Side-chain replacements in an antibody Fv against a PqqD family protein

How does an antibody grip a surface that is part exposed backbone, part grease and part charge? This site, on a PqqD family protein from Eubacteriales, combined a strand edge needing hydrogen-bond partners with hydrophobic side chains, a polar loop and an acidic stretch of helix. All structures and changes in binding below were predicted, and none was measured.

Target: MKTKKGFLLRHLGDEAMVVAIGEASKSFNGMIRLNETGAFYWKELEQGATPEELVAKTLERYEGVDAETARRDVQAFLESIEVALESDGADH

Starting Fv: VH: QVQLVQSGAEVKKPGSSVKVSCKASGGTSRGLIYSWVRQAPGQGLEYLGYILQKNGETNYNEKFKGRVTITADKSTSTAYMELSSLRSEDTAVYYCARSLEPGPNVDVIFIVWGQGTMVTVSS VL: DVVMTQSPLSLPVTLGQPASISCRSSQSLVDSNGENDLNWFQQRPGQSPRRLIYKNIIRASGVPDRFSGSGSGTDFTLKISRVEAEDVGVYYCMQEYQAPYTFGQGTKLEIK

Co-folded model of the target and the binder:
């Protein structure tokens, strides 16, 4: 899974925000606000990542998080930003 | 790209009910909020209420409480608004709008509107 | 319910000139994050509303930078620095601070 072109991540103090420009702004005229964890997931997805890779990186990064919680949080995140993800159905 | 398509225009008698549908095409299946807004001819916008698709939780404008029912069907990506005990002042265009609940790590601020449904209440 | 009051209700403007629309709320719209939960919508003739500004000051993607929001607490202003023909329509403020959400009465912007 990978973020679409034209979704730009910007930092504003301790907050991160994503806005759409160019062609992307024609399908999305909103804003995506991210906390630190959300920005971490976004940066991984800019390079391309599977849900399983994001879960694995979550478990490495944060102590005391079990796999079920990490999987649930990753799934909720990916569903929330679906508008900003490339529609390649090959990834799981 | 997300689109909301509403059911067609309706002509109703006073005292009857109307149910307007709002079908989403494209986009996500989770964290959805469906809102309903109406606009009487020549008037401003008036908020009716919303439903959280995930658990069916609703919030209604008190003005319409008891007469308005908002529902959602996850399997068809369709929201419904039913208004009962219709009066002539209920004549309006009814809009649905879709947005997303904030998540623990992400808040997507994005709203999409349906094309509107004219409901005419006349004898 | 939070009452939203717009002025003027009718705003004729010469092309290329600035326009200013006022919105006042019956209570503060400042949320726990210190942001104002105030939206501005545009409704062009025969169309569904579209959001221009959210959180009082943030333009939606694709909205020209000639649109800006300002103010705080209970007093808010939408400004258009140079009115263009495509700006004709009705403008609504809407509070998202407290359910039920409420709109102002609308301001009809038209070209002289």
């Amino acid at each position: 899974m990978k973020t679409k072109k034209g979704f730009l991540l910007r930092h504003l103090g301790d907050e991160a925000m994503v806005v759409a420009i160019g062609e992307a702004s024609k399908s999305f005229n909103g804003m995506i606000r991210l906390n630190e964890t959300g920005a971490f997931y976004w940066k991984e997805l800019e390079q391309g990542a599977t849900p399983e890779e994001l879960v694995a990186k979550t478990l490495e990064r944060y102590e005391g998080v079990d796999a079920e919680t990490a999987r649930r949080d990753v799934q909720a995140f990916l569903e929330s930003i679906e508008v900003a993800l490339e529609s390649d159905g090959a990834d799981h | 790209q997300v689109q909301l398509v509403q059911s067609g225009a309706e002509v109703k008698k006073p005292g009857s009910s109307v149910k307007v549908s709002c079908k989403a095409s494209g986009g996500t299946s989770r964290g959805l909020i469906y809102s309903w807004v109406r606009q009487a001819p020549g008037q401003g916008l008036e908020y009716l209420g919303y439903i959280l698709q995930k658990n069916g939780e609703t919030n209604y404008n008190e003005k319409f409480k008891g007469r308005v029912t908002i529902t959602a069907d996850k399997s068809t990506s369709t929201a419904y608004m039913e208004l009962s005990s219709l009066r002539s002042e209920d004549t309006a265009v009814y809009y649905c709008a879709r947005s997303l609940e904030p998540g623990p790590n992400v808040d997507v601020i994005f709203i999409v509107w349906g094309q509107g449904t004219m409901v005419t209440v006349s004898s | 319910d939070v009452v939203m009051t717009q002025s003027p209700l009718s705003l004729p403007v010469t092309l290329g000139q600035p326009a200013s629309i006022s919105c006042r709320s019956s209570q503060s719209l400042v949320d726990s994050n210190g942001e104002n939960d105030l939206n501005w919508f545009q409704q062009r003739p025969g169309q569904s509303p579209r959001r221009l500004i959210y959180k009082n000051i943030i333009r939606a993607s694709g909205v020209p930078d000639r649109f800006s929001g300002s103010g705080s607490g209970t007093d808010f202003t939408l400004k258009i620095s140079r009115v263009e023909a495509e700006d004709v329509g009705v403008y609504y403020c809407m509070q998202e601070y407290q359910a039920p959400y409420t709109f102002g009465q609308g301001t009809k912007l038209e070209i002289k």

Antibody residues carry HC (heavy chain) or LC (light chain), and unlabelled residues are the target's. Numbering is sequential along each chain and follows no antibody scheme.

The first mutant had asparagine in place of HC Val108, a CDR-H3 residue that lay against Phe28, Ile32 and Ser80. When it was introduced, predicted binding declined sharply. No reliable bound arrangement emerged, probably because a polar amide is costly to bury among hydrophobic groups.

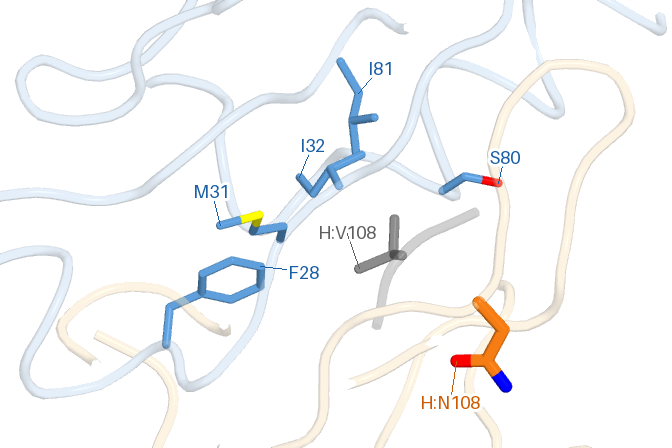
Asparagine (orange) in place of HC Val108 (gray), with target Phe28, Ile32 and Ser80 in blue. The close-ups each come from a single predicted structure, whose polar contacts are dashed; the text counts only contacts that most of the models share.

Next came serine in place of HC Asn105, which touched Asn35 and Thr37 and hydrogen-bonded to Asn35 through both backbone and side chain. This mutant lost much of its predicted affinity and could not be placed with confidence. Serine may have been too short to preserve the side-chain bond.

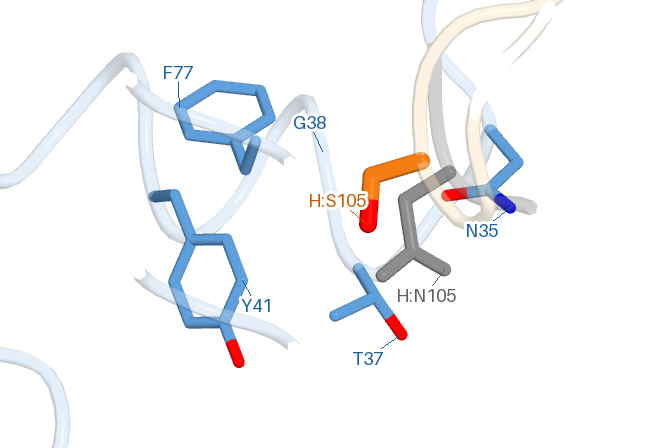
Serine in place of HC Asn105, near target Asn35, Thr37 and Phe77.

HC Pro104 had no consistent contact with the target. For tyrosine in its place, computed binding was far lower. The complex was too uncertain to show why, though the bulky ring may have fitted this part of CDR-H3 poorly.

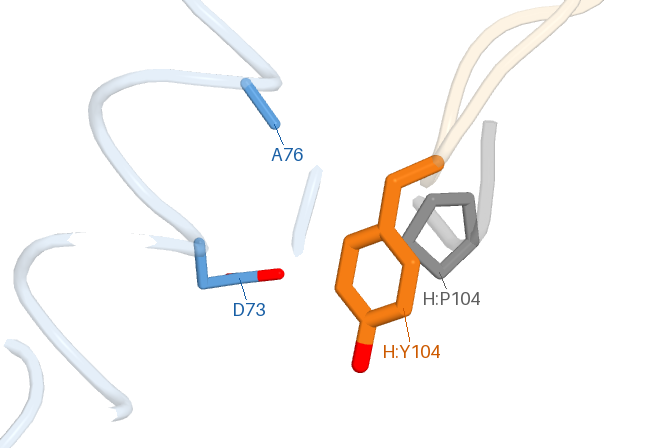
Tyrosine in place of HC Pro104, near target Asp73 and Ala76.

The Fv was then modified with asparagine in place of LC Glu35, which formed a salt bridge with Arg33, and aspartate in place of LC Tyr54, a framework residue resting on Met31. Predicted affinity fell steeply, leaving no trustworthy pose. Losing the charge pair, the aromatic packing or both could have been responsible.

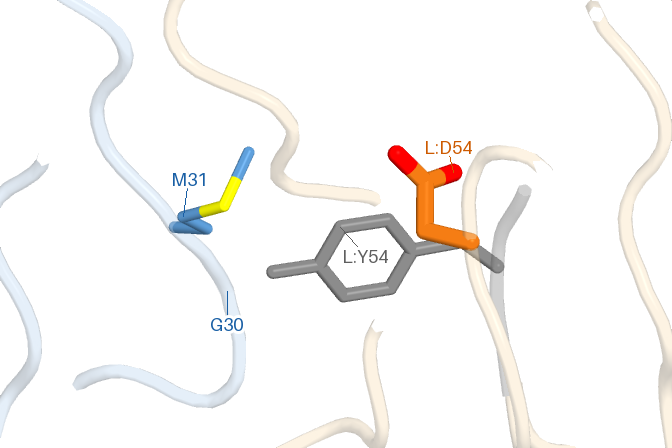
Aspartate in place of LC Tyr54, beside target Gly30 and Met31.

LC Ser61, in CDR-L2, paired backbones with Asn29 and hydrogen-bonded to the backbone of Gly30. When leucine was introduced in its place, modelled binding declined greatly. The Fv found no convincing position, perhaps because a larger side chain without a hydroxyl could not sit so close to that loop.

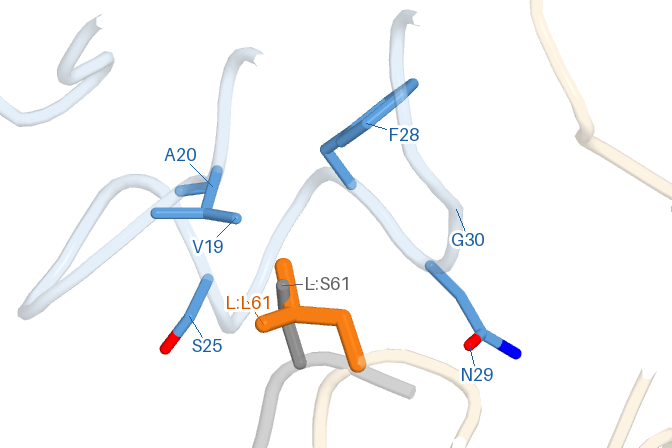
Leucine in place of LC Ser61, beside target Phe28, Asn29 and Gly30.

Another mutant combined glutamine in place of LC Glu35, the CDR-L1 partner of Arg33, with tyrosine in place of LC Ile58, which touched Met31 from CDR-L2. It lost a great deal of predicted affinity, and its placement was uncertain. Removal of the salt bridge was again a suspect, but neither replacement was tested alone.

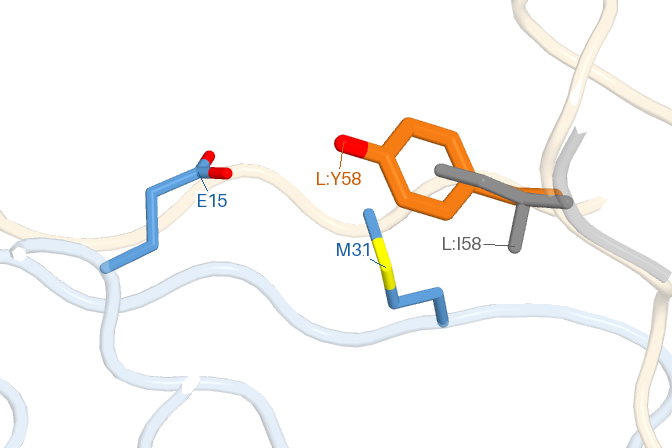
Tyrosine in place of LC Ile58, near target Glu15 and Met31.

HC Gly27, in CDR-H1, only grazed Glu82. For aspartate in its place, predicted binding was much lower, with no dependable structure to inspect. Repulsion from the acidic helix or loss of glycine's backbone freedom could explain this.

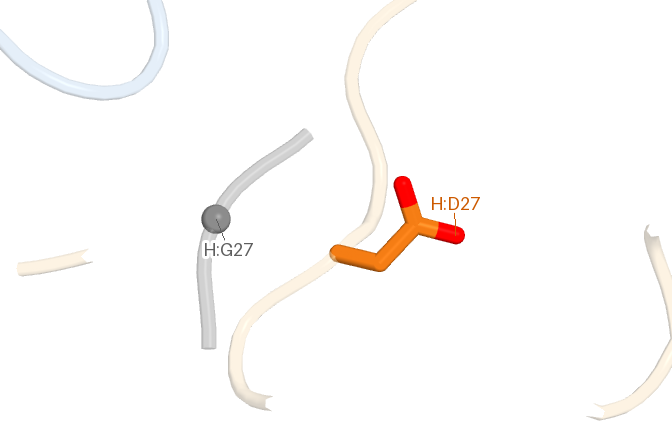
Aspartate in place of HC Gly27, laid onto the earlier design's pose, with no target residue near enough to draw.

The starting Fv was next modified with glutamate in place of HC Phe110, which leaned on Phe28 from CDR-H3. Predicted affinity rose greatly, making this the best design so far. Glutamate kept the Phe28 contact, and LC Ser61 gained a backbone-to-backbone hydrogen bond with Gly30. Possibly its methylenes supplied enough packing while its polar tip suited the neighbouring target loop.

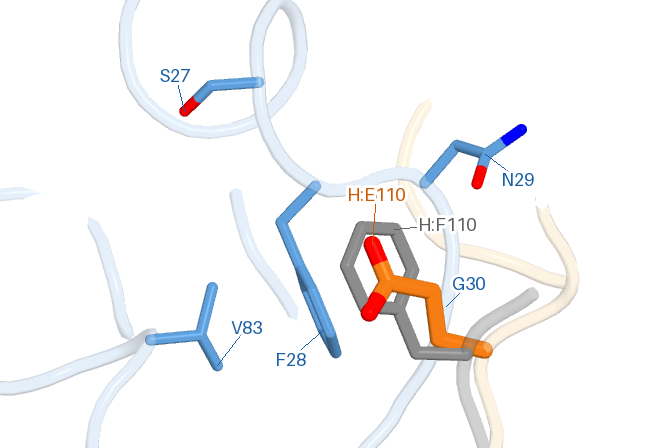
Glutamate in place of HC Phe110, beside target Phe28, Asn29 and Gly30.

Leucine in place of LC Val30, which had no lasting target contact, was paired with phenylalanine in place of LC Ile58, which now touched Met17 and Met31. When both were introduced into the best design so far, predicted binding held about steady, and neither was kept. Leucine still made no regular contact and phenylalanine met the same methionines, suggesting an even hydrophobic trade.

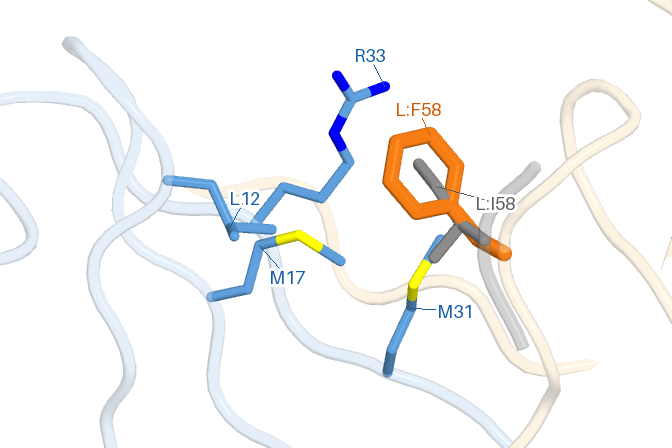
Phenylalanine in place of LC Ile58, near target Met17, Met31 and Arg33.

The mutant with isoleucine in place of HC Glu110, the residue against Phe28, lost much of its computed affinity. Isoleucine still touched Phe28, so that contact alone apparently did not account for glutamate's advantage.

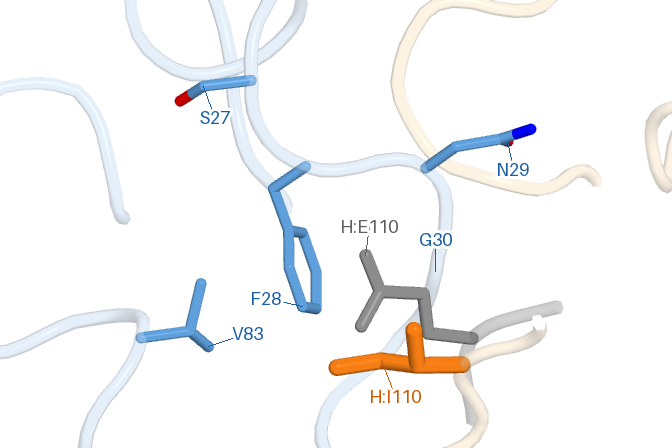
Isoleucine in place of HC Glu110, beside target Phe28, Asn29 and Gly30.

HC Val108 sat against Phe28 and Ile32 in the best design so far. For tyrosine in its place, predicted binding was lower. The ring kept those partners, reached Ser80 and Val83, and hydrogen-bonded to the Ser80 backbone. Among other shifts, however, HC Glu110 lost its packing with Phe28 and HC Arg30 its packing with Glu79. The extra bulk probably bought contacts at its neighbours' expense.

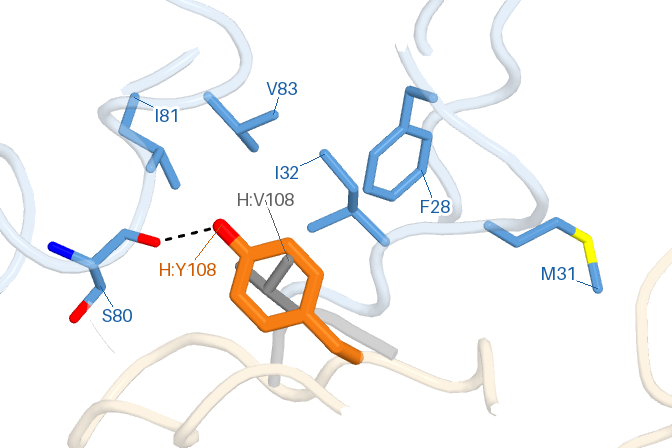
Tyrosine in place of HC Val108, among target Phe28, Ile32, Ser80 and Val83.

With leucine in place of HC Glu110, the partner of Phe28 was modified again, and expected affinity fell. Leucine also reached Phe28. Phenylalanine, isoleucine and leucine had all trailed glutamate, which suggested a preference for polarity or charge here.

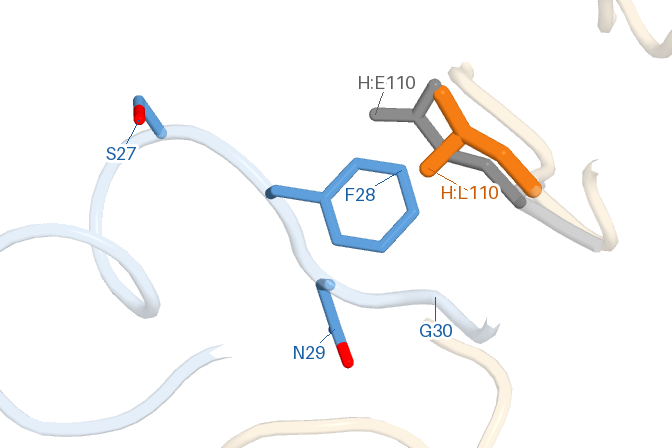
Leucine in place of HC Glu110, beside target Ser27, Phe28 and Asn29.

LC Ala60 only brushed Asn29 and Gly30. When glutamate was introduced in its place, predicted binding declined sharply. Its own contacts stayed marginal. HC Glu110 gained a hydrogen bond to the Asn29 backbone, but LC Ser61 lost its bonds to Gly30 and HC Ile109 its packing with Met31. The longer, charged side chain seemed to unsettle the surrounding fit.

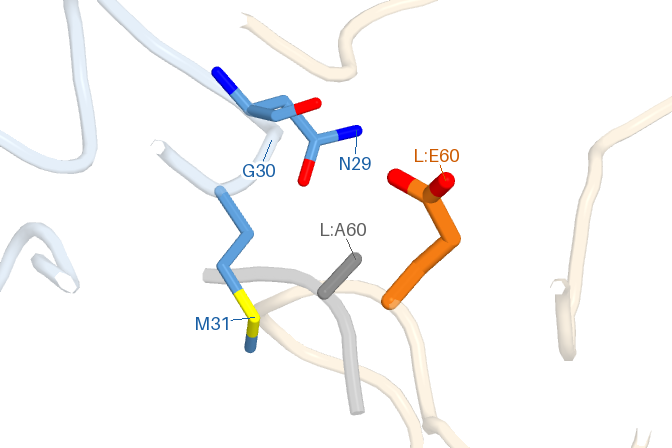
Glutamate in place of LC Ala60, near target Asn29, Gly30 and Met31.

Lysine in place of HC Pro104 came together with valine in place of HC Asp107. The old residues hydrogen-bonded through their backbones to Asn35 and Arg33, respectively. This mutant roughly kept its predicted affinity and was not carried forward. Both bonds survived, and lysine added a salt bridge with Asp73. That bridge may have been worth little, or been offset by the loss of aspartate near Arg33.

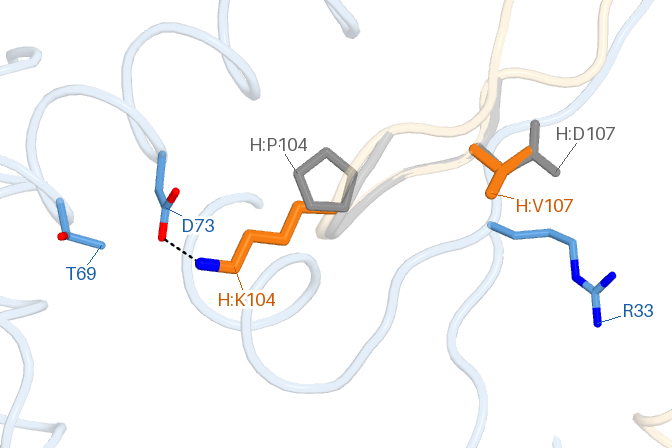
Lysine in place of HC Pro104 and valine in place of HC Asp107, with target Arg33, Thr69 and Asp73.

HC Leu100, in CDR-H3, made no persistent contact with the target. For tyrosine in its place, computed binding was higher, and this became the best design so far. The ring reached Phe28, while HC Glu110 gained packing with Gly30 and a hydrogen bond to the Asn29 backbone. LC Ser61 gave up its backbone pairing with Gly30. Tyrosine probably covered hydrophobic surface that leucine could not reach.

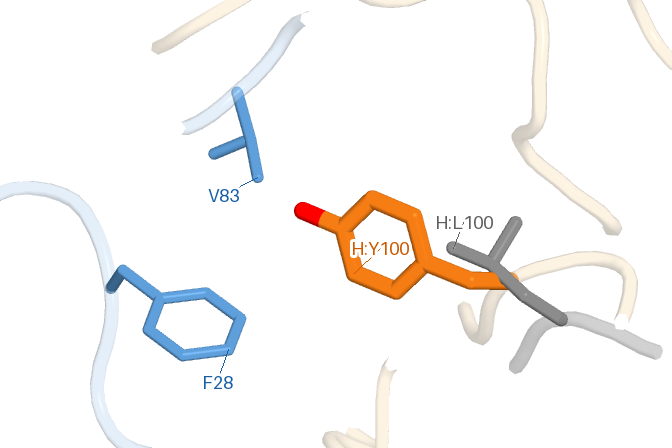
Tyrosine in place of HC Leu100, near target Phe28 and Val83.

That design was modified in CDR-H1 with phenylalanine in place of HC Ser29, which skimmed Glu79, Glu82 and Val83, and serine in place of HC Gly31, which had no regular contact. Predicted affinity rose, and both were kept. Phenylalanine settled against Glu82 and Val83, while serine lightly touched Glu79 and Ser80. Fuller coverage of the helix was a plausible cause, though the two contributions were not separated.

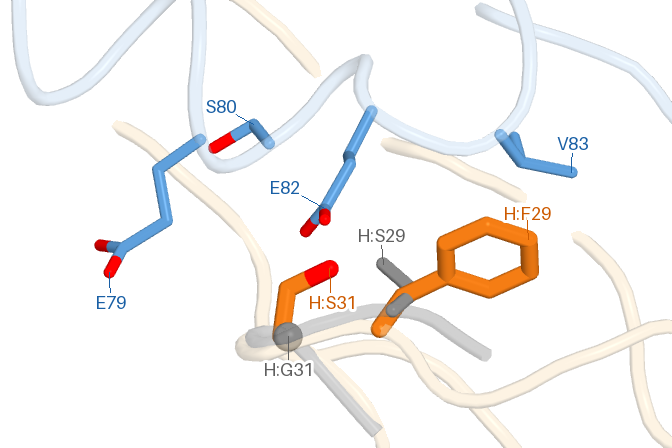
Phenylalanine in place of HC Ser29 and serine in place of HC Gly31, with target Glu79, Ser80, Glu82 and Val83.

This mutant was the best overall, carrying HC Phe29, HC Ser31, HC Tyr100 and HC Glu110 with an unchanged LC. Its predicted binding was far better than that of the starting Fv, and its interface was modelled with confidence.

Final Fv: VH: QVQLVQSGAEVKKPGSSVKVSCKASGGTFRSLIYSWVRQAPGQGLEYLGYILQKNGETNYNEKFKGRVTITADKSTSTAYMELSSLRSEDTAVYYCARSYEPGPNVDVIEIVWGQGTMVTVSS VL: DVVMTQSPLSLPVTLGQPASISCRSSQSLVDSNGENDLNWFQQRPGQSPRRLIYKNIIRASGVPDRFSGSGSGTDFTLKISRVEAEDVGVYYCMQEYQAPYTFGQGTKLEIK

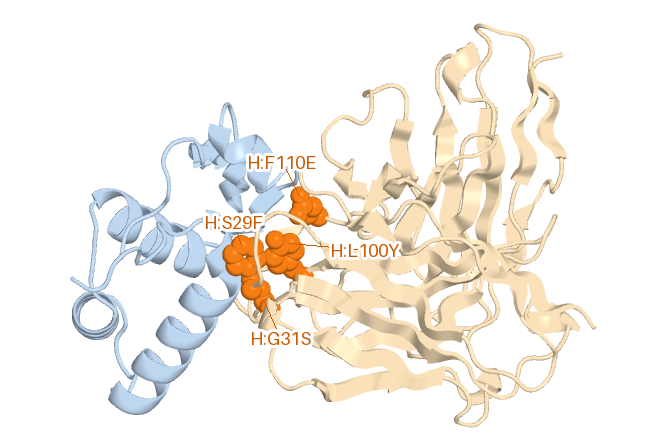
The whole final complex, with the target pale blue, the Fv pale orange and side chains that differ from the start as orange spheres.

Overall, the predictions favored a CDR-H3 that paired with the target's backbone, through HC Asn105, HC Asp107 and HC Ile109 opposite Asn35, Arg33 and Met31. Between them, compact hydrophobes did the packing, HC Val106 against Leu34 and Phe77 and HC Val108 against Phe28 and Ile32. Tyrosine was favored at HC 100 and glutamate at HC 110, as was the pair of HC Phe29 and HC Ser31 by the helix. The best model also matched charges, with HC Arg30 and HC Lys54 at Glu79 and LC Glu35 at Arg33, and kept small residues at LC 60 and LC 61.

The predictions argued against an amide or a large ring at HC 108, hydrophobes at HC 110, serine at HC 105, tyrosine at HC 104, aspartate at HC 27, and larger LC side chains beside Asn29 and Gly30. Neutralizing LC Glu35 also looked risky, although it was only tried alongside other replacements.